Substitutions in a minibinder against seryl-tRNA synthetase

The target is seryl-tRNA synthetase from Sporolactobacillus, possibly just one domain of it.

Target sequence: MADSNSEVTFAIVEHYGVLATESSGWTKEFNLVSWNQREAKYDIRSWAPDKKKMRRGITLTGLECDTLKRLLNRHPLASSASNTSNGTPVQISQS

Starting binder sequence: SKIAKYLRITFPNIDEIFDFLESLGIKIPEEITVSELAKYAEEYAKDEKELRKLIKEYLKAKQ

Co-folded model of the target and the binder:
């Protein structure tokens, strides 16, 4: 079949969740996305409410996402857990 | 278009297309559709042959 009308395309194959929502209605999401009709990959990026406009994001292979999952499970998040009582960030204030 | 098809076949995701176009000095809005992004490439390259040469040079330099 001749494909003289090919476009850059995407399809959100699976929606895993919303990481954050802006007052504008834009959402930062974690999805499985097929870019350009290729095998779907994990994807973190912000989308307009209609899911047609987008911002730049990060595409992750399955191996990269699995590694990220392990890293997140192994490291406490600085803002929510272990920084309040004994964390002493390196202070760089002399210039 | 033939340009959009070549972009689709060549780059695995939209962010790689962003990187390529920005390397050419093209200013791309932060908030964009995939159709709009492809049009930037179509307006920059006079034909597919020119685009292929630019992409090959980009990929070679990126290594």
């Amino acid at each position: 079949m001749a494909d003289s009308n090919s476009e850059v395309t995407f399809a959100i194959v699976e929606h895993y969740g919303v990481l954050a929502t802006e007052s504008s209605g834009w959402t930062k999401e974690f999805n499985l996305v097929s870019w350009n009709q290729r095998e779907a990959k994990y994807d973190i990026r912000s989308w307009a409410p209609d899911k047609k406009k987008m911002r730049r994001g990060i595409t992750l292979t399955g191996l990269e996402c699995d590694t990220l999952k392990r890293l997140l499970n192994r490291h406490p998040l600085a803002s929510s857990a272990s920084n309040t009582s004994n964390g002493t960030p390196v202070q760089i204030s002399q210039s | 278009s033939k340009i959009a098809k070549y972009l689709r076949i060549t780059f695995p995701n939209i962010d790689e297309i962003f990187d390529f176009l920005e390397s050419l000095g093209i200013k791309i809005p932060e908030e964009i559709t995939v159709s709009e992004l492809a049009k930037y490439a179509e307006e920059y390259a006079k034909d597919e042959k020119e685009l292929r040469k630019l992409i090959k040079e980009y990929l070679k330099a990126k290594q």

All structures here are modeled, so every effect on binding is a prediction rather than a measurement.

The first variant is p.Phe18Trp/p.Glu36Tyr. The binder's Phe18, in helix 2, rests against target Arg56, while Glu36, in helix 3, grazes target Lys53. Predicted engagement of the target is essentially unchanged, and the starting design remains the baseline. Trp18 reaches target Arg55 as well as Arg56, but Tyr36 finds no lasting partner and binder Lys5 and Thr33 lose contacts, so gains and losses may cancel.

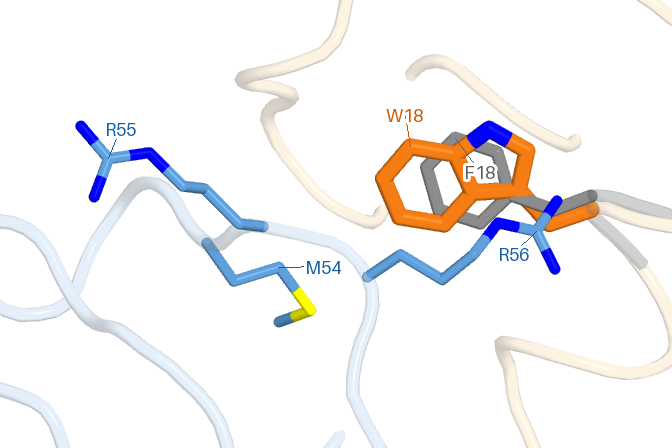
The p.Phe18Trp site, with the old side chain in gray, the new one in orange, and target Met54, Arg55 and Arg56 in blue. Dashes in these pictures mark polar contacts in a single prediction; the description keeps to bonds found in a majority of the models.

In p.Thr10Val/p.Pro12Glu, both original residues brush target Arg38: Thr10 from helix 1, and Pro12, which also skims target Trp35, from the following loop. Where these substitutions are made, computed affinity is roughly preserved, and the baseline stays. Glu12 forms a salt bridge with target Lys41, while Val10 makes no stable contact. The new charge pair brings no evident net benefit in this combination.

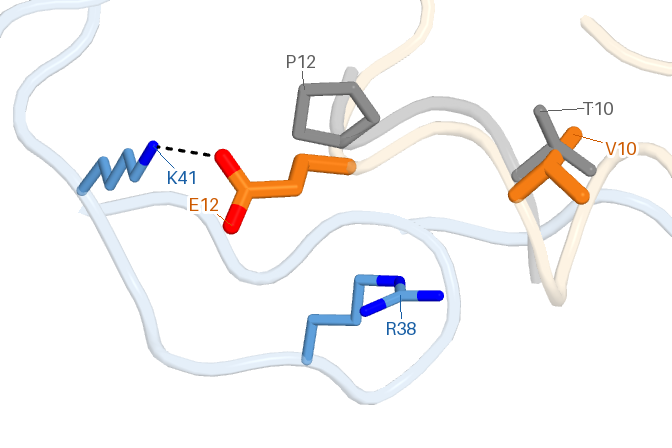
The p.Thr10Val/p.Pro12Glu sites with target Arg38 and Lys41.

Next comes p.Phe18Met/p.Thr33Ser/p.Lys53Arg. Phe18 lies against target Arg56 and loop residue Thr33 against target Lys53; the binder's own Lys53, in helix 4, has no regular target contact. In this variant, the modeled bond with the target is stronger than in the baseline, and all three substitutions carry forward. Met18 still meets Arg56, Ser33 only skims the target, and Arg53 stays off it. Binder Glu36 gains a salt bridge to target Lys53, perhaps because the smaller serine leaves room, though no single substitution can be credited.

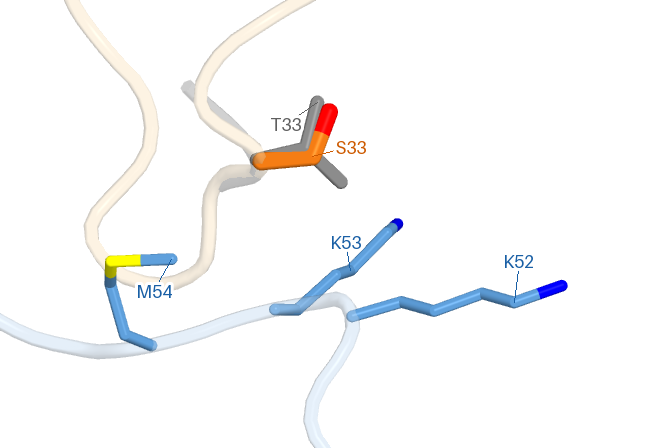
The p.Thr33Ser site with target Lys52, Lys53 and Met54.

The p.Asp19Pro/p.Glu30Ile variant replaces two salt-bridging residues: Asp19, in helix 2, pairs with target Arg56, and Glu30, in a loop, with target Arg55. The binder bearing them is predicted to engage far less tightly than the baseline does. It cannot be placed reliably on the target. Proline tends to disrupt helices, and removing two acids that face arginines probably adds to the cost.

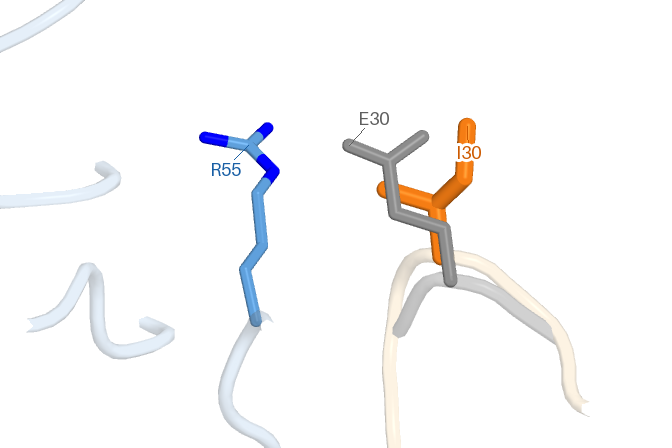
The p.Glu30Ile site with target Arg55.

With p.Arg8Glu/p.Glu36Asp, the changes fall on helix 1's Arg8, which touches target Asn36, and on Glu36, the partner of target Lys53. The mutant's predicted target binding is diminished. Glu8 contacts target Thr9 and Asn36, but Asp36 loses the salt bridge, plausibly because it is one carbon shorter. The backbone hydrogen bond between binder Lys5 and target Ser6 also disappears.

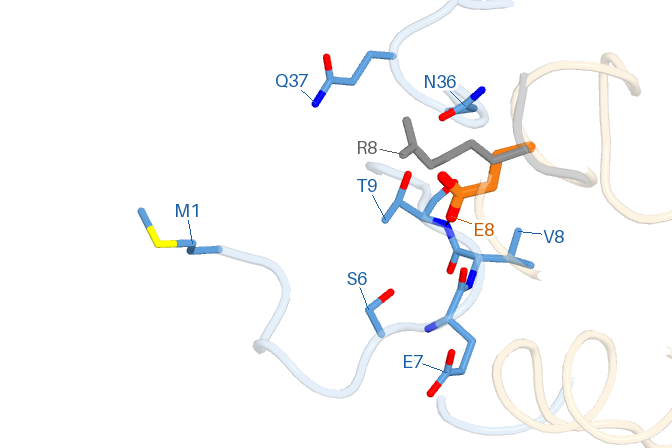
The p.Arg8Glu site among target residues including Thr9, Asn36 and Gln37.

The p.Ile9Tyr/p.Met18Thr variant alters Ile9 in helix 1, whose backbone hydrogen-bonds to target Arg38, and Met18, which leans on target Arg56. Modeled engagement of the target wanes. Both contacts survive, so they do not explain the decline.

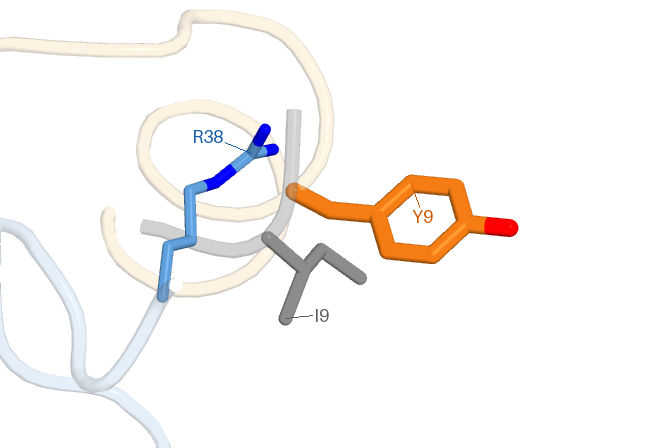
The p.Ile9Tyr site with target Arg38.

In p.Asp19Glu/p.Glu36Ser, the original acids pair with target Arg56 and Lys53, respectively. Where these substitutions are made, expected affinity slips. Neither new residue keeps a steady hold on the target. Serine has no charge to offer, and glutamate's extra length may put its charge in an unsuitable place.

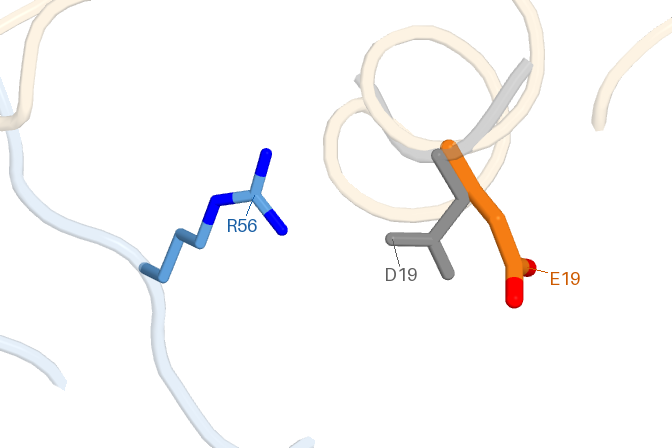
The p.Asp19Glu site with target Arg56.

The p.Met18Val/p.Ser33Phe variant changes Met18, beside target Arg56, and Ser33, in light contact with target Lys52, Lys53 and Met54. Here the computed bond with the target is weaker than in the baseline. Val18 keeps its contact and Phe33 settles against both lysines, but target Lys53 trades its salt bridge from binder Glu36 to Glu31. The bulky ring may redirect that lysine. Valine, like threonine, is also branched close to the backbone and may suit helix 2 less well than methionine.

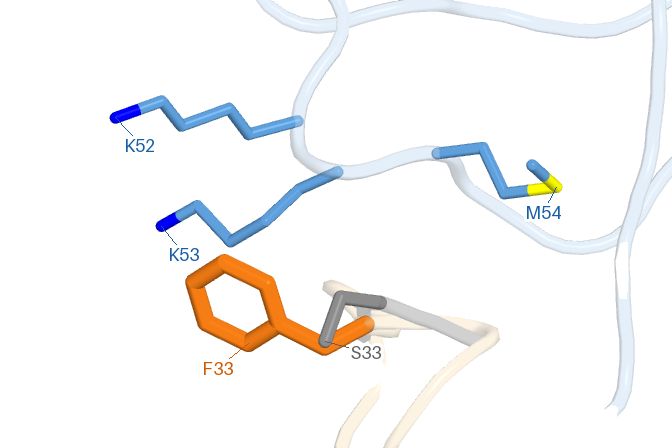
The p.Ser33Phe site with target Lys52, Lys53 and Met54.

Next is p.Phe11Glu/p.Asp19Ser. Loop residue Phe11 hydrogen-bonds through its backbone to target Asn36 and Arg38, and Asp19 pairs with target Arg56. The binder bearing this pair is modeled to engage much less tightly than the baseline does. Glu11 bonds to Asn36 and forms a salt bridge with Arg38, but Ser19 loses Arg56, and binder Lys5 and Ile9 lose their backbone bonds to the target. A new charge pair apparently cannot make up for these losses.

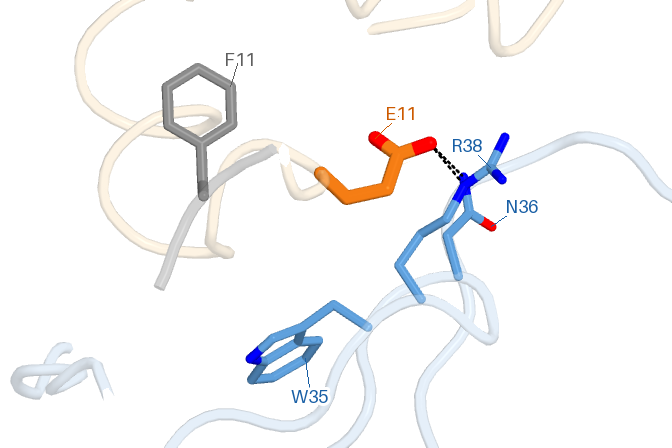
The p.Phe11Glu site with target Trp35, Asn36 and Arg38, the old binder overlaid on the new pose.

The p.Pro12Gln/p.Asn13Ile variant changes neighbors in the same loop, where Pro12 sits against target Arg38 and Asn13 against target Trp35. Predicted engagement falls sharply. No trustworthy bound arrangement emerges. Proline and asparagine both favor turns, so replacing them together may distort the approach to helix 2.

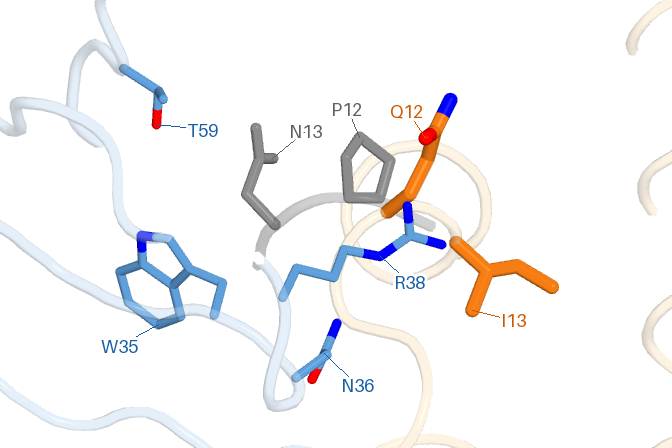
The p.Pro12Gln/p.Asn13Ile sites, overlaid on the baseline pose, with target Trp35, Asn36, Arg38 and Thr59.

In p.Lys5Arg/p.Leu37Ala, the original Lys5, in helix 1, shares a backbone hydrogen bond with target Ser6, while Leu37, in helix 3, has no persistent target contact. Where both are replaced, predicted affinity climbs, and this becomes the baseline. Arg5 only brushes target Asn5 and Ser6, but binder Leu7 now meets target Val8. Helix 1 may have settled differently, though the contacts do not reveal which substitution helps.

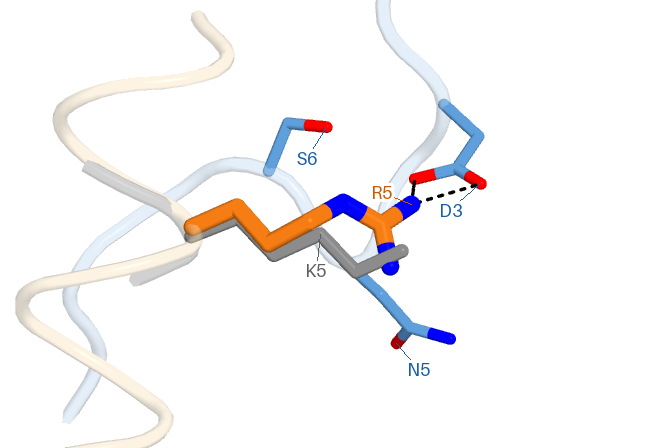
The p.Lys5Arg site with target Asp3, Asn5 and Ser6.

The p.Phe11Asp/p.Glu30Asp variant replaces Phe11, whose backbone bonds to target Asn36, and Glu30, which lies along target Arg55 in a salt bridge. In this variant, the modeled bond with the target is far weaker than in the baseline. Asp11 touches target Arg38 and pairs with target Lys41, but the shorter Asp30 loses its bridge, and binder Leu7, Arg8 and Ile9 all shed contacts. Both acids tried at position 11 coincide with losses along helix 1, suggesting that phenylalanine helps position this stretch.

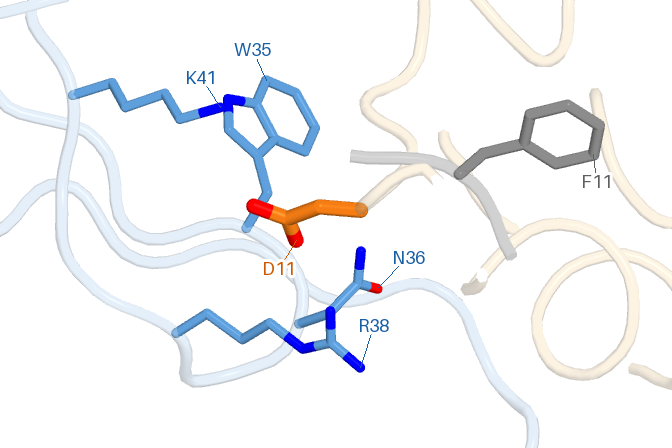
The p.Phe11Asp site with target Trp35, Asn36, Arg38 and Lys41.

Next comes p.Glu22Lys/p.Glu31Leu. Glu22, in helix 2, pairs with target Arg56, while loop residue Glu31 pairs with target Arg55 and touches target Trp26. The binder bearing these substitutions is expected to engage far less tightly than the baseline does. Its position on the target is too uncertain to read contacts from. Removing two negative charges and adding a positive one near the arginines is a likely cause.

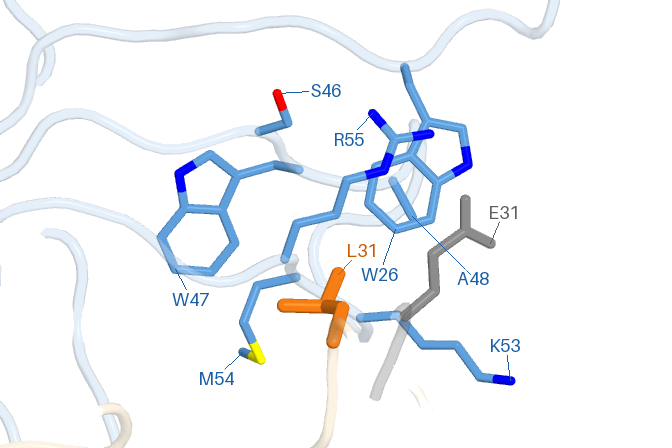
The p.Glu31Leu site, overlaid on the baseline pose, with target residues including Trp26 and Arg55.

With p.Arg8Thr/p.Ile32Val, the changes affect Arg8, which rests on target Asn5 and Asn36, and loop residue Ile32, bonded backbone to backbone with target Met54. The mutant's computed target binding is greatly diminished. Val32 keeps that bond and Thr8 moves to target Thr9 and Trp35, while binder Ser1, Ala4 and Leu7 lose contacts. The long arginine may help seat the binder's N-terminal end, although the valine could contribute to the drop.

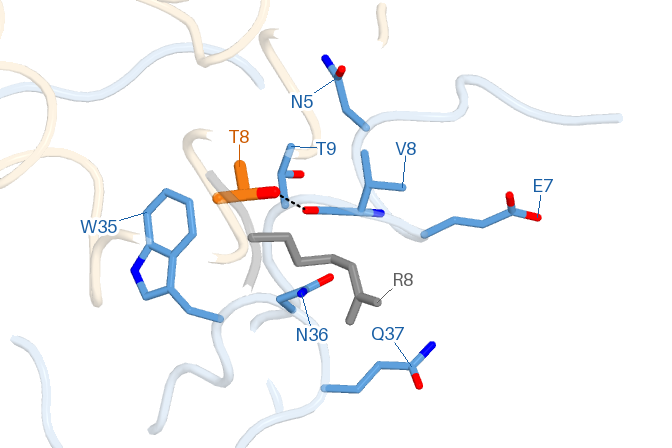
The p.Arg8Thr site with target residues including Asn5, Thr9, Trp35 and Asn36.

The p.Ser1Tyr/p.Glu22Asp variant changes the terminal Ser1, which shares a backbone hydrogen bond with target Ser6, and Glu22, a partner of target Arg56. Predicted engagement drops steeply. Asp22 retains the salt bridge, whereas Tyr1 has no stable contact and binder Pro12 leaves target Arg38. The lost terminal anchor is a plausible cause, but it is not tested alone.

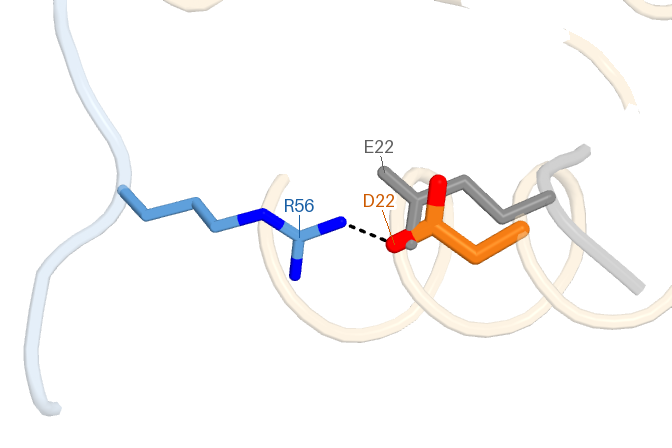
The p.Glu22Asp site with target Arg56.

In p.Arg8Lys/p.Phe11Arg/p.Ile32Tyr, the original Arg8 touches target Asn5 and Asn36, while the backbones of Phe11 and Ile32 bond to target Asn36 and Met54, respectively. Where all three are replaced, modeled affinity plunges. There is no dependable bound structure to inspect. Exchanging two hydrophobic side chains for a charged one and a bulkier one may disturb the loops that present those backbone bonds.

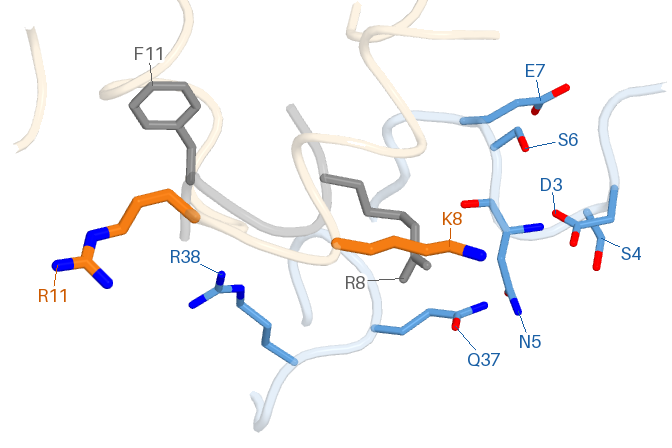
The p.Arg8Lys/p.Phe11Arg sites, overlaid on the baseline pose, with target residues including Asn5, Gln37 and Arg38.

The p.Pro12Glu/p.Lys56Glu variant replaces Pro12, which rests on target Arg38, and the binder's Lys56, a helix 4 residue with no lasting target contact. Here the predicted bond with the target is stronger than in the baseline, and both substitutions carry forward. Glu12 forms a salt bridge with target Lys41, binder Arg8 gains hydrogen bonds to target Ser4 and Arg38, and Phe11 switches its backbone bond from target Asn36 to Arg38. Glu56 stays off the interface but may make the binder's overall charge better suited to this basic site. Glu12 gave no net gain earlier alongside Val10, so the accompanying changes probably matter.

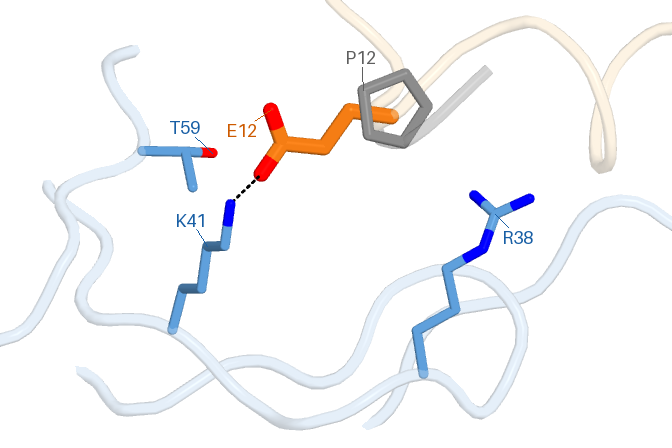
The p.Pro12Glu site with target Arg38, Lys41 and Thr59.

Next is p.Glu12Leu/p.Asp15Asn. Glu12 pairs with target Lys41, while Asp15, in helix 2, pairs with target Arg45 and hydrogen-bonds to the backbone of target Gly57. The binder bearing these substitutions is computed to engage less tightly than the baseline does. Leu12 touches target Lys41 and Thr59, and Asn15 hydrogen-bonds to Arg45 and Gly57, but both salt bridges are gone. Neutral contacts seem an incomplete replacement for charge here.

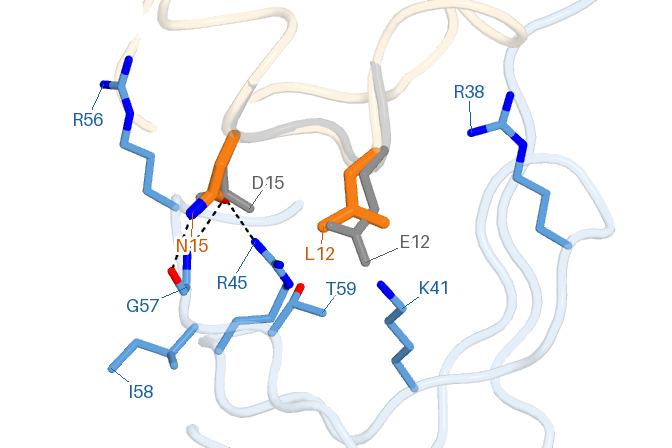
The p.Glu12Leu/p.Asp15Asn sites with target residues including Lys41, Arg45, Gly57 and Thr59.

The best design overall is p.Lys5Arg/p.Pro12Glu/p.Phe18Met/p.Thr33Ser/p.Leu37Ala/p.Lys53Arg/p.Lys56Glu. It is predicted to bind far better than the starting design, with a confidently modeled interface.

Final binder sequence: SKIARYLRITFENIDEIMDFLESLGIKIPEEISVSEAAKYAEEYAKDEKELRRLIEEYLKAKQ

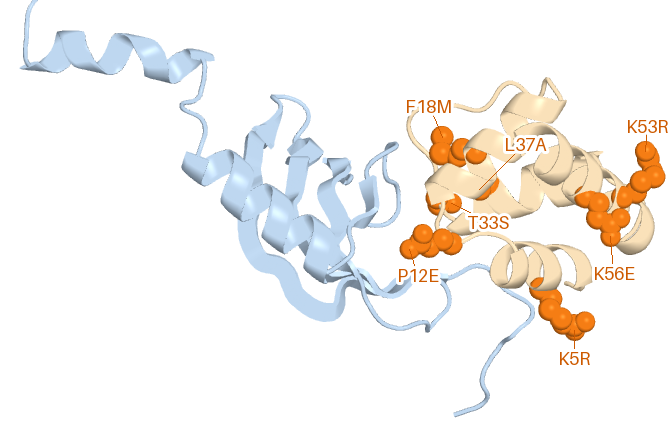
The whole final complex, with the target in pale blue, the binder in pale orange, and side chains that differ from the start as orange spheres.

The predictions favor a binder that meets this target's basic residues with well-placed acids: Glu12 for target Lys41, Asp15 for Arg45, Asp19 and Glu22 for Arg56, Glu30 and Glu31 for Arg55, and Glu36 for Lys53. Length appears to matter too, since variants with Glu19, Asp30 or Asp36 lose the corresponding bridge.

They also favor keeping the backbone hydrogen bonds from binder Ser1 to target Ser6, from Ile9 and Phe11 to target Arg38, and from Ile32 to target Met54, along with a long, hydrogen-bonding arginine at binder position 8. Hydrophobic side chains complete the fit: binder Leu7, Ile17 and Val34 gather around target Val8, Ile14 meets target Trp35 and Met54, and the flexible Met18 lies along target Arg56.

Because the substitutions come in groups, the cautions are inferences. The models argue against neutralizing or reversing the interface acids, and against a charge at binder position 11, threonine or valine at 18, proline in helix 2, or bulky aromatic rings at 1, 9, 32 and 33. A new salt bridge looks most promising when the surrounding backbone contacts stay engaged.